A helical minibinder against a Bryobacterales cyclase

The target was a cyclase from Bryobacterales, possibly a single domain of it: MIRFCYRSVIDAPVERVFAFHQQPDALERLLPVWPPVRVIRRTGGLEPGSLVELELRFGPMRLRWLARHTGYRKNEFFSDEQVRGPFRFWRHRHGFESLVDGRCVLVDEVEFSLPLGPLSDWLVGRAVKHMLRNMFAARHALTAAACGAAVCQESGPAAYARSTDDPAGVRGRRPLEESASGRR

The starting design was a 72-residue minibinder with three helices: NERERLILEILEIILERFREERDLDQLADYVLFFLLMVGDEDSEERTDEEILRLFEEFMRDAEEHRRRRRRR

Predicted starting complex, target first:
Amino acid sequence: MIRFCYRSVIDAPVERVFAFHQQPDALERLLPVWPPVRVIRRTGGLEPGSLVELELRFGPMRLRWLARHTGYRKNEFFSDEQVRGPFRFWRHRHGFESLVDGRCVLVDEVEFSLPLGPLSDWLVGRAVKHMLRNMFAARHALTAAACGAAVCQESGPAAYARSTDDPAGVRGRRPLEESASGRR
Amino acid sequence: NERERLILEILEIILERFREERDLDQLADYVLFFLLMVGDEDSEERTDEEILRLFEEFMRDAEEHRRRRRRR
Repeated sequence: MIRFCYRSVIDAPVERVFAFHQQPDALERLLPVWPPVRVIRRTGGLEPGSLVELELRFGPMRLRWLARHTGYRKNEFFSDEQVRGPFRFWRHRHGFESLVDGRCVLVDEVEFSLPLGPLSDWLVGRAVKHMLRNMFAARHALTAAACGAAVCQESGPAAYARSTDDPAGVRGRRPLEESASGRR
Repeated sequence: NERERLILEILEIILERFREERDLDQLADYVLFFLLMVGDEDSEERTDEEILRLFEEFMRDAEEHRRRRRRR
């Protein structure tokens, strides 16, 4: 099992940051430029039981990923899990924490396992965490911009430290990141 | 079975590249292609040659996008 966490401070209140994620087009606006992913189905909003289906297409190949929302508390968190897709399992929590000065900490926590085989989980996990870091960094920046705000602190050493399942939160060993839809 | 063997062969290629490659962006692209292969509905119908051709095309496209992102 691999655990990943990414945190950013956004100079907007939690209510605004959370409300952006409730907009019907938020998911599409948070998708990465690469790889090309599109939303092919949604059955609702962020409420538990709602389904989201994504498709990554490259030439004749198609990867479909079906997720279901699992938990929700307005202005605090929402979560989802894989129903069908390439992972053995995938669980994602999107956290929203209010700082005393009125800013928001946006937190993405992911727990997942890769399919199959002679996995070098240590080595493959590094590459996957790097991909996630880049994805969430971009997603948090897009979220801040959508709120008329900016990421106040780079997703730096603190974000890496919290994203590790080992002390590799020591800088420079696991440069992973970030953003797009949906979870921490 | 034959699908599991194909998946393992592709994973071995990826792991060999991990040992030689220092660029985590490229390694992440290898893993992404692997996930695409595993999830592709027609994967068992594709020949090894077709899969390798698609892999090479995928890696070129990913590298081109990465170059554009860096120039931004």

The site was largely nonpolar. It included a helical stretch of the target from L119 to N134, strand residues from L56 to R64, and loops bearing W34, P35, P86, F87, P115 and L116. The binder's second helix lay across the middle of the site, its first helix reached the target's L116, and its third covered the target's W34 and F58. All structures and binding effects described here were computed, not measured.

In the first round, V31A in the second helix yielded a binder predicted to grip the target more firmly than the starting design. Valine had touched the target's V124 and V128, whereas alanine lay against A127, V128 and M131. The binder's F34 also reached target V124, its L35 reached M131, and its E41 formed a salt bridge with R62, although its D25 lost hydrogen bonds to H130 and N134. The smaller side chain probably let the helices nest more closely. V31A was kept.

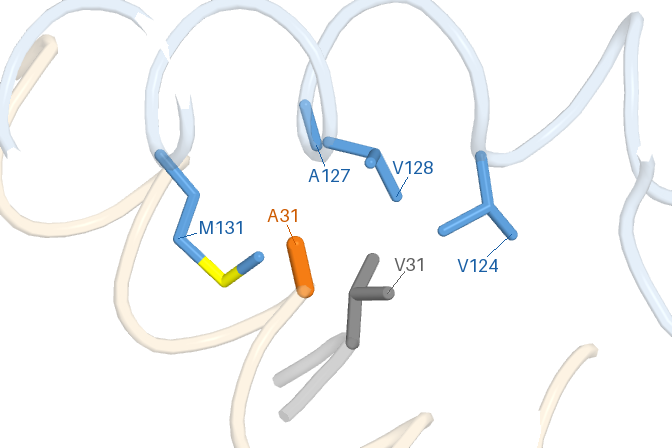
V31A beside target V124, A127, V128 and M131, with the old side chain in gray, the new one in orange and target residues in blue. These views use one predicted model apiece and draw its polar contacts as dashes; only those that persist from model to model count as bonds in the text.

Applied to the best design so far, L32Q and M37V in the second helix were together predicted to be neutral for binding. Glutamine retained leucine's contacts with the target's P35 and M131 but gave up W34 and L56. Valine rested on the target's M61, which methionine had only grazed. The changes may have offset each other or mattered little, and neither was retained.

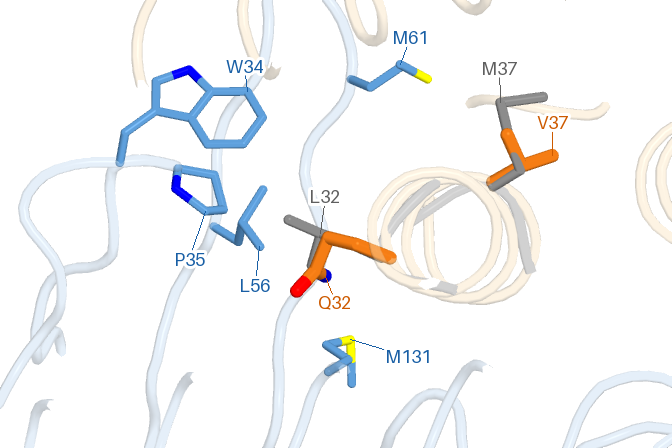
L32Q and M37V with target W34, P35, L56, M61 and M131.

Following L15A in the first helix, L24P near the start of the second and S43M in a loop, predicted binding was enhanced. Alanine gave up leucine's contact with the target's L123, proline took over the packing on H130, and residue 43 had no lasting contact in either form. The binder's F18 now met target V124 and A127, and its D25 regained the hydrogen bond to N134. Less bulk may have let the first helix settle, and proline often suits the first turn of a helix, but the contributions could not be separated. All three mutations were carried forward.

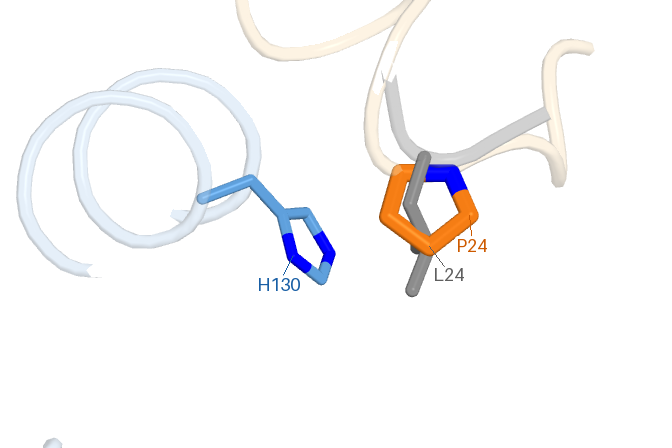
L24P beside target H130.

Given L36M in the second helix, the binder was expected to bind no differently. Leucine had lain against the target's L56, M61, R62 and L63. Methionine kept L56 and L63 and exchanged the others for R57 and F58, while the binder's E41 lost its backbone hydrogen bond to R62. These strands apparently accepted either nonpolar side chain, and leucine stayed.

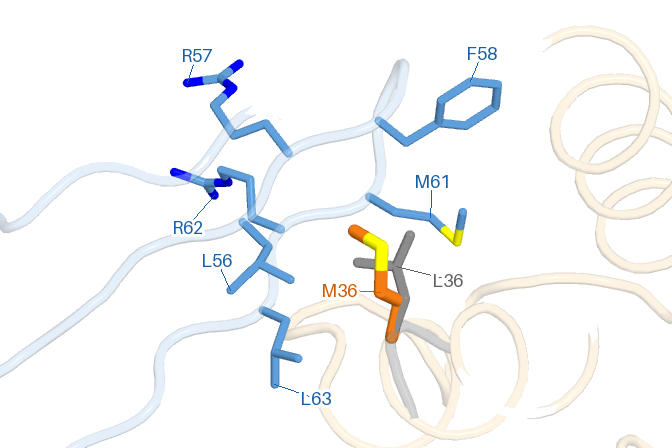
L36M among target L56, R57, F58, M61, R62 and L63.

R19H, in the first helix, left predicted affinity essentially as it was. Arginine had only brushed the target's L123 and R126, and histidine made no persistent contact. The binder's F18 also slipped off target A127. Position 19 seemed too peripheral to matter much, and the mutation was dropped.

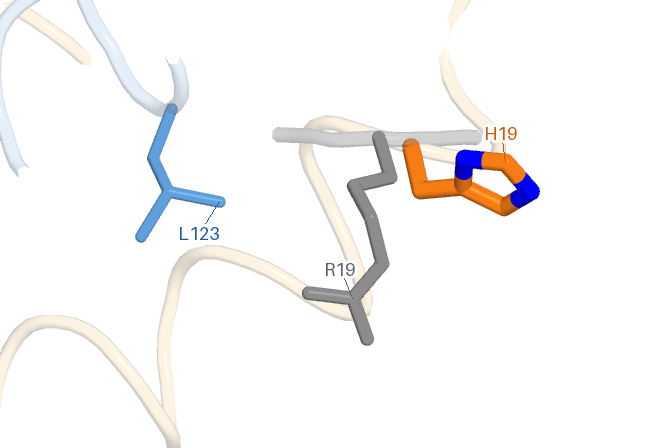
R19H near target L123.

L32Q on its own yielded a binder modelled to grip about as firmly as the best design so far. Glutamine again held the target's P35 and M131 and let go of W34. The binder's D61 traded its hydrogen bond to that tryptophan for a packing contact, and its L36 left target L63. The methylene groups of glutamine may have supplied enough of the surface that leucine offered. Leucine remained.

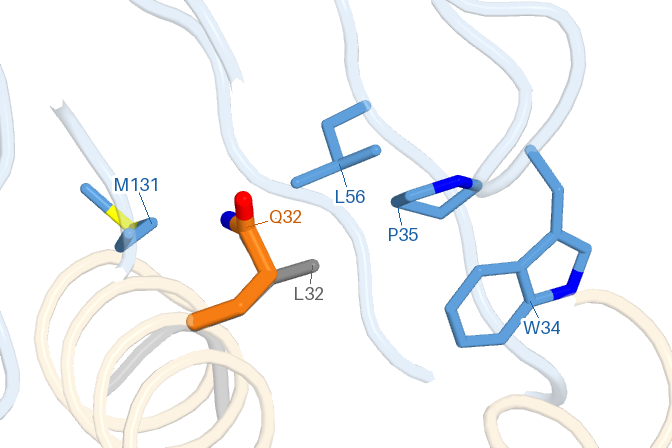
L32Q with target W34, P35, L56 and M131.

Applied to the first helix, F18D was predicted to disfavor binding. Phenylalanine had covered the target's V124 and A127 and made a backbone hydrogen bond with R126. Aspartate replaced these with a salt bridge to R126. The binder's L11 gained target V124, but its E4 lost L116, its M37 lost M61, and its E41 lost the backbone bond to R62. An ion pair, which must compete with water, probably could not repay the loss of nonpolar packing. The mutation was discarded.

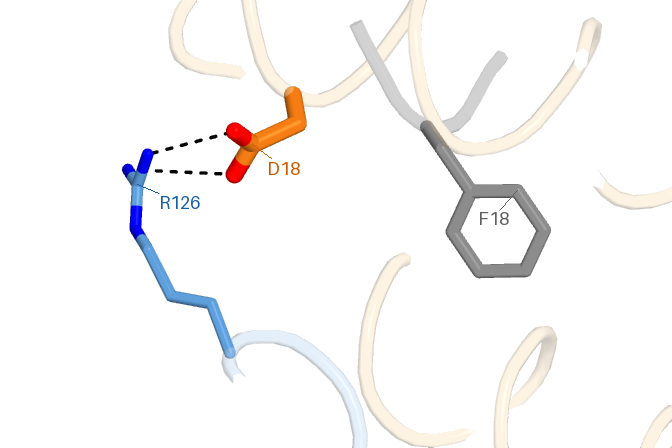
F18D beside target R126, with the old binder laid onto the new pose.

Following I7L in the first helix and A31R in the second, predicted binding was sharply reduced, and the binder could no longer be placed on the target with confidence. Isoleucine had touched the target's P115 and L116, and alanine had fitted against A127, V128 and M131. A long, charged arginine in a space that favored alanine over valine was the likelier cause, although neither mutation was tested alone. Both were set aside.

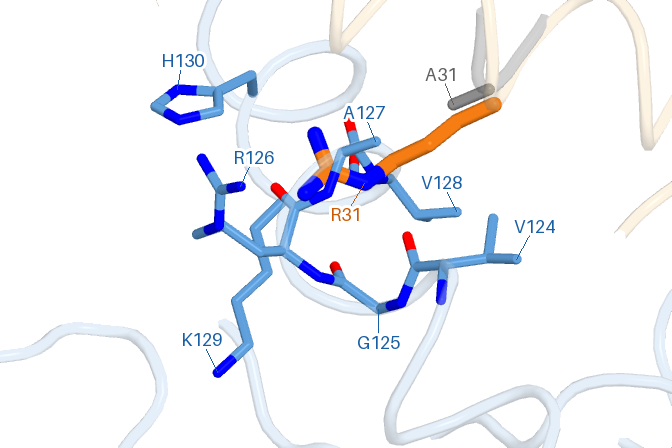
A31R beside the target stretch from V124 to H130, with the variant laid onto the earlier design's pose.

With F58N in its third helix, the binder was expected to bind worse. Its phenylalanine had packed against the target's W34 and the target's own F58, and asparagine reached only the latter. The binder's D61 also lost its hydrogen bond to W34, and its R46 stopped packing on P60. A small polar amide was presumably a poor substitute for a ring between aromatic partners, and phenylalanine was kept.

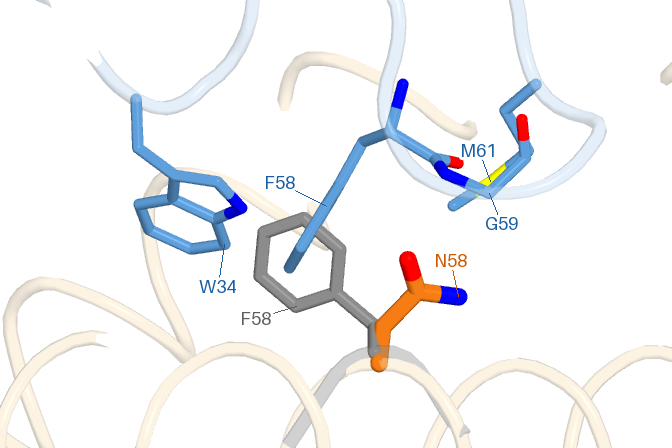
Binder mutation F58N with target W34, F58, G59 and M61.

L11M in the first helix, combined with L32Q, left predicted affinity about the same. Leucine 11 had lightly touched the target's L116, S120, L123 and V124, and methionine settled on S120 and L123. Glutamine again lost target W34, with the same shifts at the binder's L36 and D61. Since L32Q alone had been neutral, methionine seemed to add little, and neither mutation was adopted.

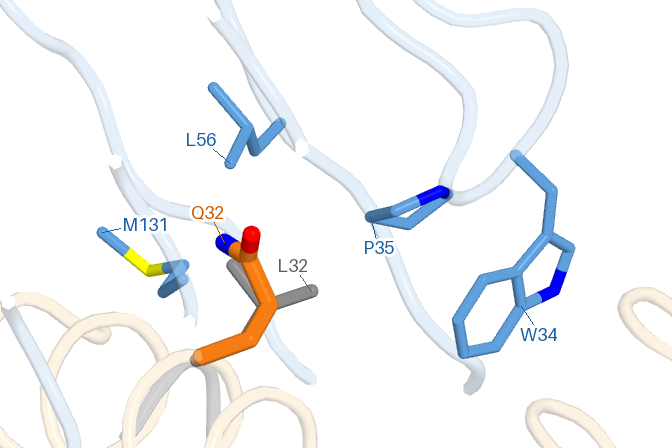
L32Q, one of the paired mutations, with target W34, P35, L56 and M131.

H65W in the third helix yielded a binder predicted to hold the target just about as firmly. Histidine had rested on the target's W34, and tryptophan extended the contact to V33. The added surface brought no clear benefit, perhaps because it lay at the rim of the site. Histidine stayed.

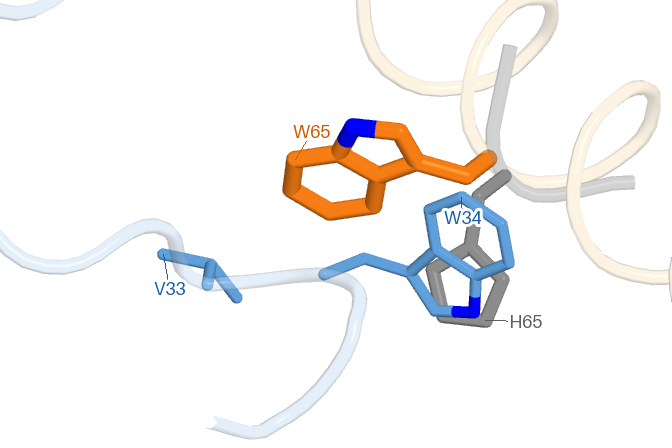
H65W beside target V33 and W34.

Applied together, F34K in the second helix and E57P in the third were predicted to disfavor binding strongly, leaving no reliable model of the complex. Phenylalanine had spanned the target's P115 and V124, and glutamate had lain against the target's F58. Lysine would bring charge to a nonpolar patch, while proline within a helix removes a backbone hydrogen bond and tends to bend it. Either could have been responsible, and both were rejected.

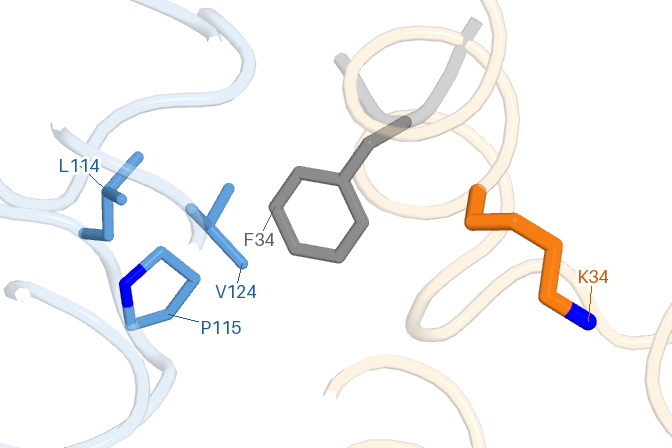
F34K with target L114, P115 and V124.

Following F18V in the first helix and V38A in the second, predicted binding was enhanced. Valine 18 lost the target's V124 but kept A127 and the backbone hydrogen bond to R126, and alanine 38 only skimmed P115, on which valine had packed. The binder's L11 now lay firmly against target L119, S120 and L123, although its E4 left L116. Trimming these side chains may have allowed a closer fit, but neither could be credited alone. Unlike aspartate, valine kept position 18 nonpolar. Both mutations were carried forward.

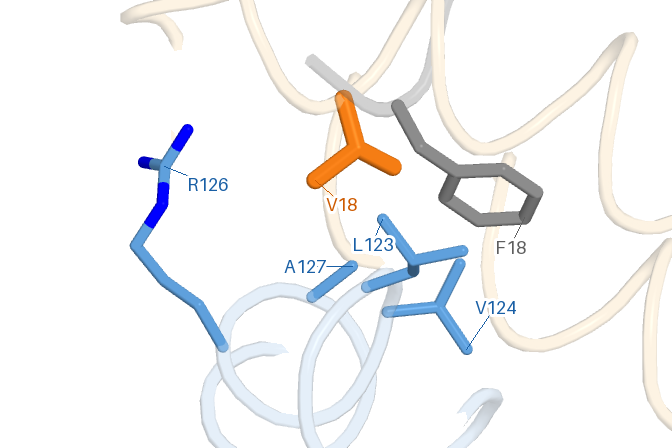
F18V with target L123, V124, R126 and A127.

Given A15Y in the first helix and L27W in the second, the binder was expected to bind worse. Alanine 15 had by now come to touch the target's L123, and tyrosine did the same. Leucine 27 had contacted target R126, A127 and H130, but tryptophan kept only A127. The binder's V18 and E21 lost their backbone hydrogen bonds with R126, and V18 also left A127. One or both rings probably pushed this region away from the target helix, and the pair was dropped.

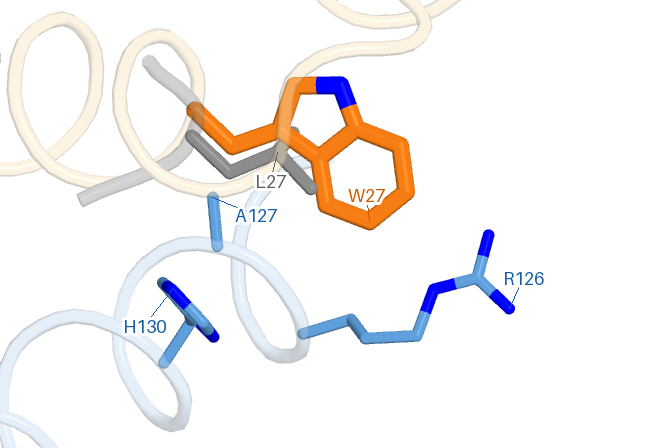
L27W with target R126, A127 and H130.

L8T, in the first helix, left predicted affinity roughly unchanged. Leucine had packed on the target's L116, which the shorter threonine scarcely reached. That contact appeared dispensable, and leucine remained.

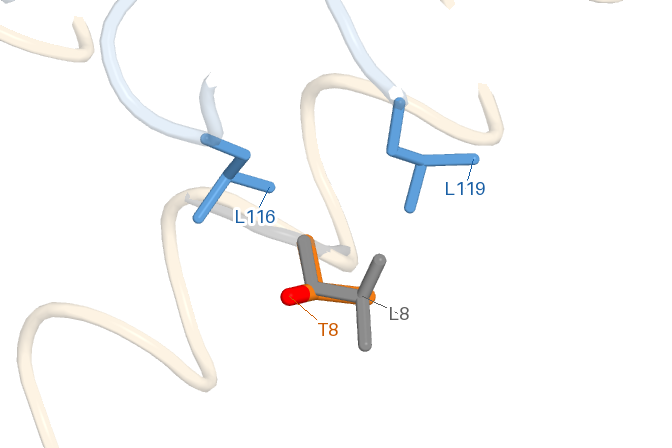
L8T near target L116 and L119.

The best design overall carried L15A, F18V, L24P, V31A, V38A and S43M. It had a confidently modelled interface and was predicted to bind far better than the starting design. Its sequence was: NERERLILEILEIIAERVREERDPDQLADYALFFLLMAGDEDMEERTDEEILRLFEEFMRDAEEHRRRRRRR

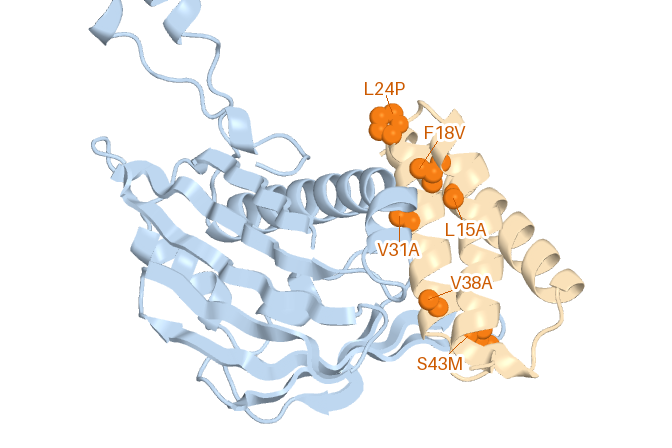
The whole final complex, with the target in pale blue, the binder in pale orange and side chains that differ from the start as orange spheres.

The predictions favored a close, mostly nonpolar fit along the target helix from L123 to M131. The clearest preference was for alanine at binder position 31. Compact residues at 15, 18 and 38 and proline at 24 were favored too, though only in combination with other changes. Larger hydrophobic side chains of the binder carried the surrounding interface: L11 and L27 on the target helix, F34 on P115 and V124, L35 on P86 and F87, leucine or methionine at 36 on the strands, and F58 against the target's W34 and F58. Polar links to the target's R62, R126, N134 and W34 completed the modelled fit, and binder positions 8, 11, 19, 32 and 65 tolerated the substitutions tried.

The predictions disfavored aspartate at binder position 18, even with a salt bridge, and asparagine in place of the ring at 58. On the less certain evidence of paired mutations, they also argued against charge at 31 or 34, large aromatic residues at 15 or 27, and proline within the third helix.